# Minibinder design against a Flavobacteriaceae ApaG domain

A phenylalanine on one of the target's strands marks this site, offering an aromatic ring beside a run of charged and polar side chains. The target is an ApaG domain-containing protein from a Flavobacteriaceae bacterium, and the binder is a 92-residue miniprotein. All structures and binding changes described here are computed, and none is measured in the lab.

Target sequence: MSLNRNNISIRRNAVVLAYIENMNAEANQLIFIKNSIKNDEVFYKNDKPLYGYSYNTTITNESTIALRFISVKWNVFELNKNYEIFSSSLRGQKPLILPLESFSYKSNLAIESEFGAIEAYFLFQDVISKDFIEIKSVLIQLHPEYYMN

Starting binder: VDLEDLADFDPSDYELLAASRDAEDFMALAEGQGVSASDLDPLPFDDDPDEDTAFNIYVRERLADGSSRIYALRFEGGRYSVYLLKPSLLDQ

Backbone model:
């Protein structure tokens, strides 16, 4: 479909400018982070269990802004320790997420306790304005499957 | 120390704990080394990074007794490495 139709050009320009201005003010409300977590295998290190988790992160860009991934910081909470985990890349990559696109990736986590929680702070950059946008994911509980009764 | 400020990796600030070209990920490398860090390295397309890719993941572990340690998990040239930040450089 072509967007170059003459009969809408004036109204589109005014609406587009207002839309862009509103999107820049509220862009973080149109960028969504979903983490789906599954229990993975339990394995043993020196007779102590390590509780594995696999998770899928999906970043959905419903804004009008092209976003460059900059960094992520994870907070991991468990019984006897907490972790802060920081990366300025996704395995050496800084993906570009265009308007109306989604980007997904997988990761693994192991904690020493049966129960824990994770949350993340994602930092993106608007590739045109160079402004930074930070998105916090919801806190996600880590637990064994058997407790879901 | 904020982990964001460590992004310029300087090996003179760290003690190397383990390294391998045969490890499949940082968790496999850290097994048996006393490193409690989780592998949260995102995999956008492939599970195996390209050998010409280099990246770092920084991990702070805070124990219940108030002690902490900072690790740098580094992939470079097809090799996974785990470093421990020298304790004299901690803020705590």
């Amino acid at each position: 479909m072509s967007l170059n139709r003459n009969n809408i050009s004036i109204r589109r320009n005014a609406v587009v400018l207002a839309y862009i201005e509103n999107m820049n003010a509220e862009a973080n409300q149109l960028i969504f982070i979903k983490n789906s977590i599954k229990n993975d295998e339990v394995f043993y290190k020196n007779d102590k269990p390590l509780y594995g988790y696999s998770y899928n992160t999906t970043i959905t860009n419903e804004s009008t802004i092209a976003l460059r991934f900059i960094s992520v910081k994870w907070n991991v909470f468990e019984l006897n320790k907490n972790y802060e985990i920081f990366s300025s890349s996704l395995r050496g990559q800084k993906p570009l997420i265009l308007p109306l696109e989604s980007f997904s990736y997988k990761s693994n986590l192991a904690i020493e306790s049966e129960f824990g929680a994770i949350e993340a702070y994602f930092l993106f950059q608007d590739v045109i304005s160079k402004d930074f946008i930070e998105i916090k994911s919801v806190l996600i509980q880590l637990h064994p499957e058997y407790y879901m009764n | 120390v904020d982990l964001e400020d460590l992004a310029d990796f300087d090996p003179s600030d760290y003690e190397l704990l383990a390294a391998s070209r045969d490890a499949e990920d940082f968790m496999a490398l850290a097994e048996g080394q006393g490193v409690s860090a989780s592998d949260l390295d995102p995999l956008p397309f492939d599970d195996d990074p390209d050998e010409d890719t280099a990246f770092n993941i920084y991990v702070r572990e805070r124990l219940a007794d108030g002690s902490s340690r900072i690790y740098a998990l580094r992939f470079e040239g097809g090799r996974y490495s785990v470093y421990l930040l020298k304790p004299s450089l901690l803020d705590q």

At the start, binder residues 58–64 run alongside target residues N80–F86, pairing with them through backbone hydrogen bonds. The binder's N-terminal loop also reaches target F86. Each design is compared with the parent sequence, meaning the best one so far.

## The paired strand and the loop at target R91

The first design combines L43N, D47L and R60A. In the parent sequence, binder L43 grazes target R91 and K106, and D47 hydrogen-bonds to R91 through backbone. Binder R60 holds target E84 by both backbone pairing and a salt bridge.

Predicted affinity falls sharply. The binder docks differently, with N43 and L47 finding no lasting partner and A60 now beside target V15, L17 and L98. Losing the charge pair with E84 may help dislodge the strand, but the three changes cannot be separated.

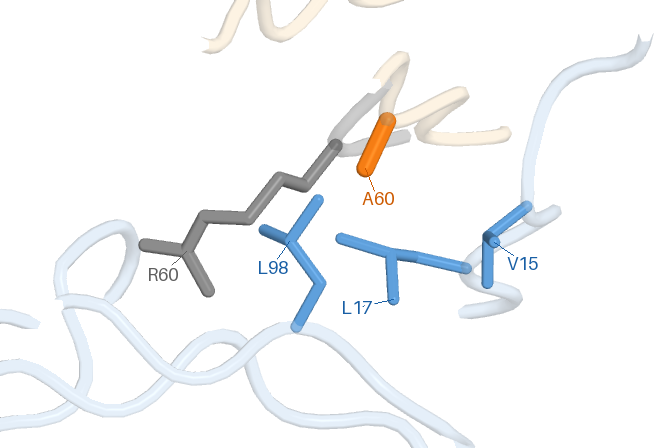
R60A with target V15, L17 and L98, the old binder overlaid on the new pose; close-ups show the old side chain in gray, the new one in orange and target residues in blue. Throughout, dashed lines are the polar contacts of just the one model drawn; the discussion ignores those that don't recur across predictions.

L63F alters the end of the binder's paired strand, where leucine rests against target K81. The change is predicted to be tolerated, with no clear gain, and is not kept. Phenylalanine meets the same lysine, while binder S38 picks up a contact with target A110. A lysine offers only a narrow hydrocarbon stem, so a larger ring probably has little extra to cover.

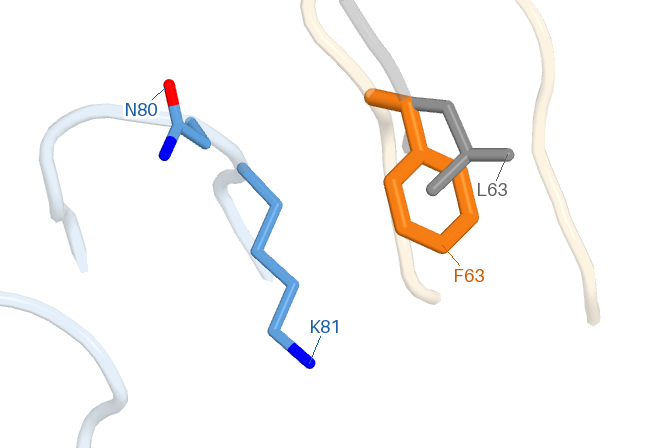
L63F with target N80 and K81, the old binder overlaid on the new pose.

F55I replaces a binder ring that lies against target R91 and G92. Predicted affinity rises, and this design becomes the parent sequence. Isoleucine only brushes G92, but the binder shifts and its E31 forms a salt bridge with target K45. The smaller, β-branched residue suits a strand and may let the binder settle better as a whole. Its own contacts do not explain the gain.

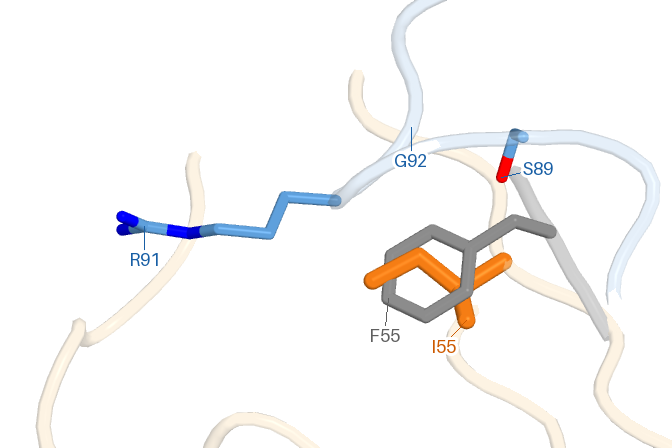
F55I with target S89, R91 and G92.

Nearby, T53I changes a binder loop threonine that makes slight contact with target G92. Predicted affinity holds level, so T53 stays. Isoleucine skims R91 and G92, and target R91 gains a salt bridge with binder D46 and contact with I55. These additions bring no net benefit, perhaps because contacts with an exposed, flexible arginine are worth little.

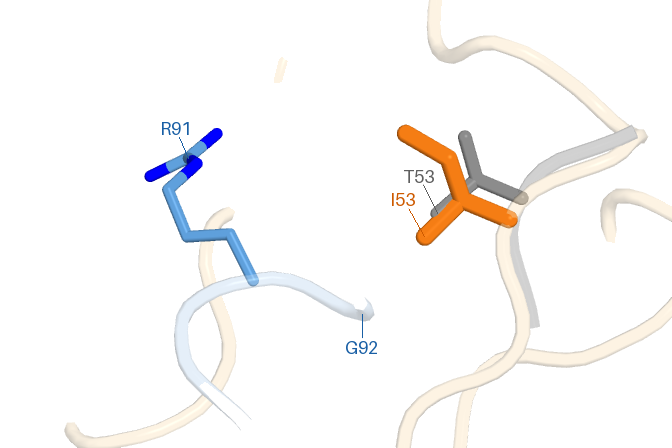
T53I with target R91 and G92.

## Target F86 and the surface under the second helix

The next design carries D5N, A37L and Y58L. Binder D5 lightly touches target S9 and I10, and A37 lightly touches L50. Binder Y58 pairs its backbone with target F86 and also lies against that residue.

Together the changes are predicted to be severely damaging, and the binder can no longer be placed reliably. Leucine at 58 gives up an aromatic partner for F86, while leucine at 37 may crowd the second helix. Both explanations are plausible, but neither is tested alone.

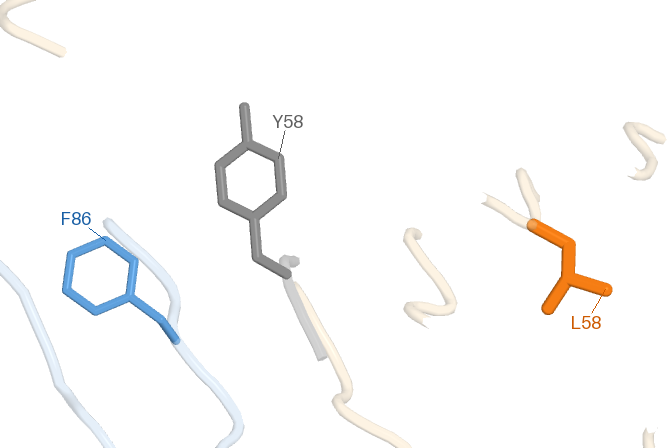
Y58L with target F86, the variant overlaid on the earlier design's pose.

D13F, S38P and D41A come as a group. Binder D13 has no persistent partner on the target. In the second helix, S38 hydrogen-bonds to target Y83 and E112, and D41 sits against L109 while hydrogen-bonding to the backbone of A110.

The combination is predicted to strengthen binding, and all three changes join F55I in the parent sequence. P38 nestles among target L50, Y83, A110 and E112, and A41 stays against L109. F13 remains away from the interface, and binder E4 loses its close packing with target K73. Compact nonpolar residues may suit this largely hydrophobic patch better than polar ones, and proline often fits well near the start of a helix. Still, no single change can be credited.

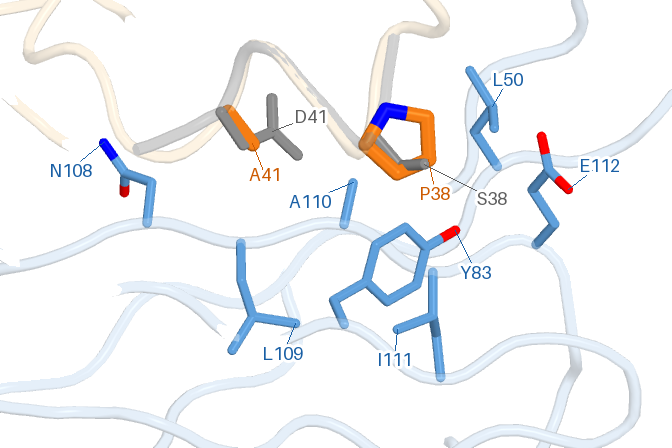
S38P and D41A with target L50, Y83, N108, L109, A110, I111 and E112.

Another design brings together E31K, A41L and P42G. Before the changes, binder E31 forms the salt bridge with target K45, A41 contacts L109, and P42 leans on I85.

This set is expected to hurt binding and is dropped. K31 hardly reaches K45, L41 turns to target Y55, W74 and I85, and G42 only grazes R91 and S107. The binder shifts, and its P38 loses target L50, A110 and E112. Extra bulk at 41 may push the helix out of place, though the reversed charge at 31 and the flexible glycine could also contribute.

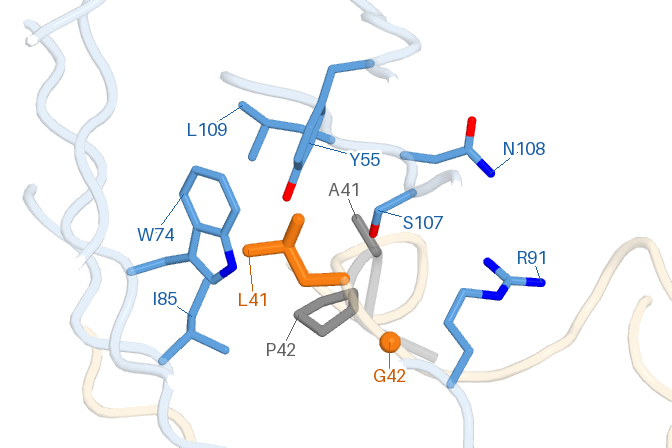
A41L and P42G with target Y55, W74, I85, R91, S107, N108 and L109, the old binder overlaid on the new pose.

## The N-terminal loop and the first helix

L3V shortens a binder side chain that lies across target E84 and F86. Predicted affinity is essentially unchanged, and L3 is retained. Valine keeps both partners, so either aliphatic residue seems adequate. The loop also adjusts, with binder D5 pairing its backbone with target R12. Binder E4 moves against target K73 but also nears the negatively charged E84, which may offset any benefit.

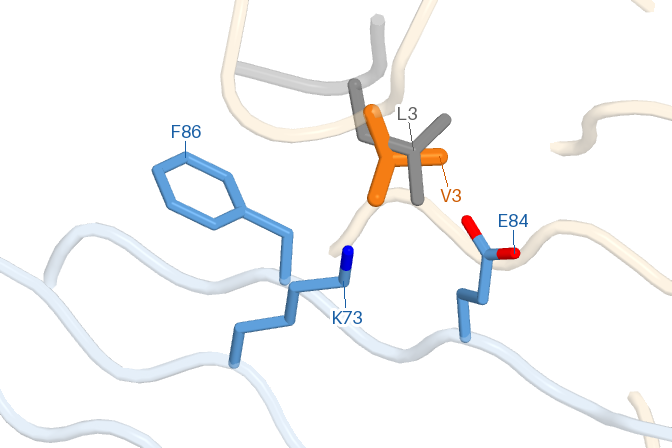
L3V with target K73, E84 and F86, the old binder overlaid on the new pose.

E31L removes the acid in the binder's first helix that pairs with target K45. The change is predicted to be tolerated without improving anything, so it is not adopted. Leucine has only fleeting contact with the lysine. The salt bridge therefore appears dispensable, and it is unlikely to be the whole reason for the earlier predicted gain from F55I.

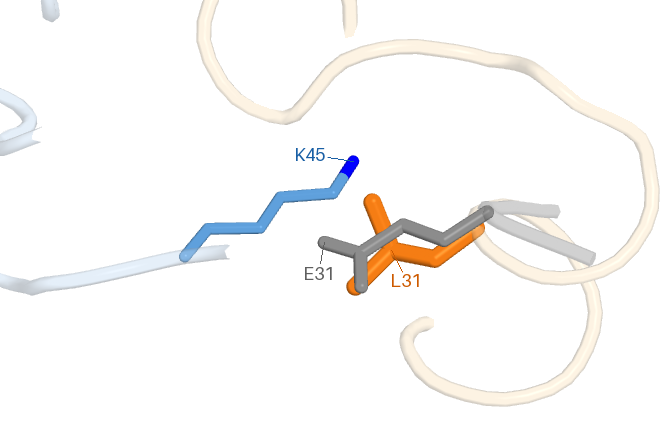
E31L with target K45.

E4L, V59I and L63N span the N-terminal loop and the paired strand. Binder E4 makes a salt bridge with target K73 and contacts F86. Binder V59 sits against target I85, and L63 against K81.

These changes are predicted to weaken binding, and the parent sequence stands. L4 keeps F86 but cannot pair with K73, I59 still meets I85, and N63 only skims N80 and K81. A new salt bridge from binder D5 to target R12 does not make up the difference. The lost charge at 4 and the polar residue at 63 are both suspects, and even the extra methyl at 59 cannot be cleared.

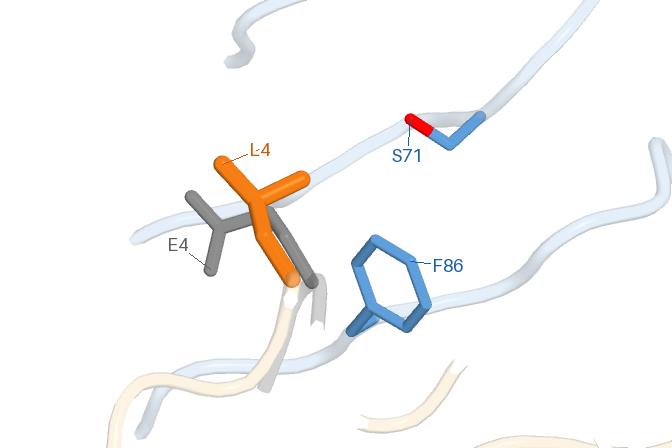
E4L with target S71 and F86, the old binder overlaid on the new pose.

## Target N80–E84 and neighboring contacts

L63Y puts a tyrosine in place of the binder leucine lying along target K81. It is expected neither to help nor to hurt, and is set aside. Tyrosine makes only glancing contact with N80 and K81. Together with L63F, this suggests that close packing at 63 is optional, which shifts suspicion for the previous design toward its other changes.

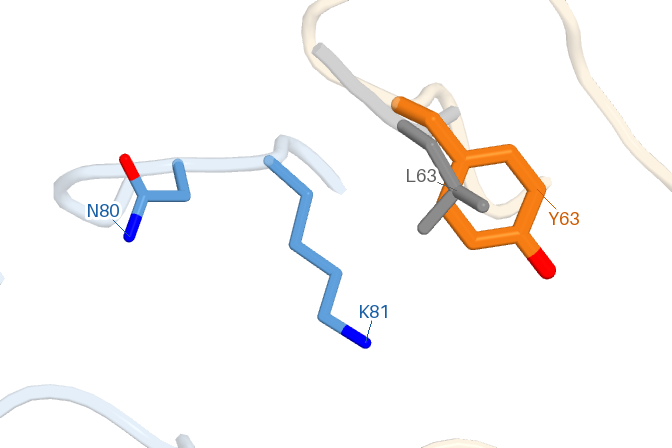
L63Y with target N80 and K81.

P38F, A41Y and R60Y introduce aromatic rings at three binder positions. P38 occupies the patch formed by target L50, Y83, A110 and E112, A41 touches L109, and R60 holds E84 through backbone and charge.

Predicted affinity falls steeply, and no dependable arrangement of the complex emerges. Large rings may not fit beneath the helix, and tyrosine cannot replace the charge of R60. Both designs that replace R60 fare very poorly, as both that enlarge A41 lose ground, but each carries other changes too.

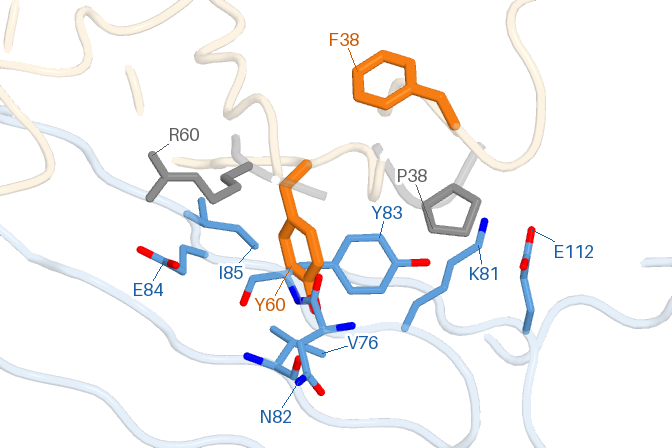
R60Y and P38F with target V76, K81, N82, Y83, E84, I85 and E112, the variant overlaid on the earlier design's pose.

A64P changes the binder residue just past the strand, whose backbone hydrogen-bonds to target N80. Predicted affinity stays about where it was, and A64 remains. Proline has no amide hydrogen to donate and loses that bond, but it rests against N80 while binder R62 draws closer to target N82. At the very end of the pairing, packing can apparently stand in for a hydrogen bond.

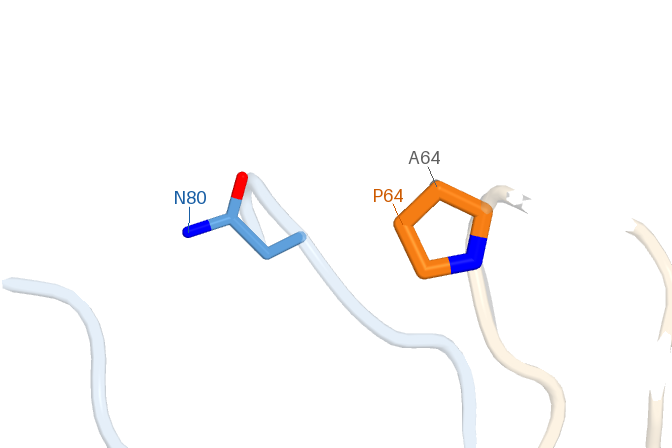
A64P with target N80, the old binder overlaid on the new pose.

D39W, E61D and R62Y are tried together. Binder D39 grazes target Y83, while E61 lies against K81 and Y83 and forms a salt bridge with K81. Binder R62 pairs its backbone with target N82 and its charge with E84.

The design is predicted to be damaging and is discarded. W39 gains contact with Y83, and Y62 meets N82 and hydrogen-bonds to E84, but the shorter D61 scarcely reaches K81, N82 or Y83. As the binder shifts, its E4 moves against target K73, L63 leaves K81, and A64 loses its bond to N80. The end of the strand seems to loosen without its salt bridges, although W39 may share the blame.

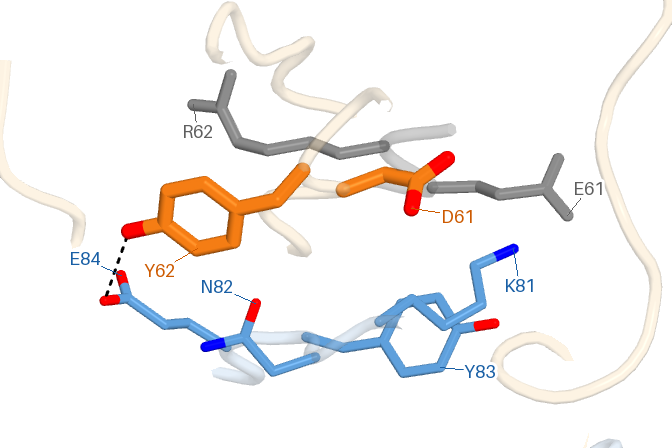
R62Y and E61D with target K81, N82, Y83 and E84.

D5N, now on its own, neutralizes a binder residue in slight contact with target S9. It is predicted to be tolerated, with no advantage, and is not carried forward. Asparagine merely brushes target I10, so this charge seems to matter little. That points to A37L or Y58L in the earlier design containing D5N, though the parent sequence has changed since.

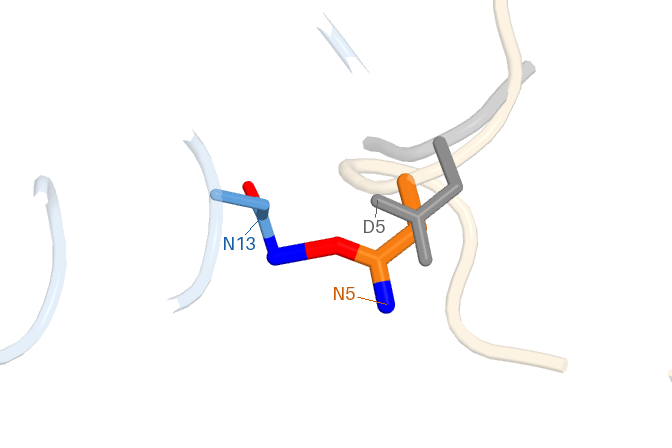
D5N with target N13, the old binder overlaid on the new pose.

## What the target favors

The best design carries D13F, S38P, D41A and F55I. It has higher predicted affinity than the starting binder, and its interface is modelled with confidence.

Final binder: VDLEDLADFDPSFYELLAASRDAEDFMALAEGQGVSAPDLAPLPFDDDPDEDTAINIYVRERLADGSSRIYALRFEGGRYSVYLLKPSLLDQ

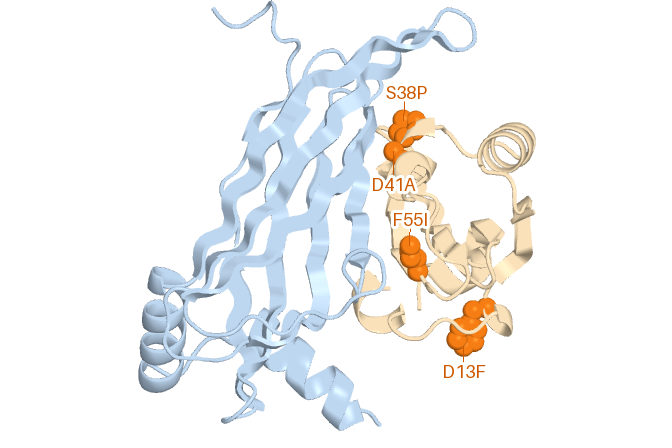
The final complex, with the target in pale blue, the binder in pale orange and the side chains that differ from the start as orange spheres.

The predictions favor a binder strand paired with target N80–F86. Along it, they support an aromatic residue at binder 58 beside target F86, a valine at 59 against I85, arginines at 60 and 62 for E84, and a full-length glutamate at 61 for K81. They also favor keeping the acids at binder 4 and 47, which pair with target K73 and R91. Most of this rests on contacts and grouped changes, so the individual contributions are uncertain.

Over target L50, Y83, L109 and A110, the predictions favor compact nonpolar side chains, namely proline at binder 38 and alanine at 41, with P42 against target I85. Near target R91 and G92, isoleucine is preferred to phenylalanine at binder 55, the only predicted gain traced to a single change. Binder positions 3, 5, 31, 53, 63 and 64 accept the single changes tried without clear benefit. The things to avoid appear to be bulk beneath the second helix and the removal or shortening of the paired strand's charged side chains.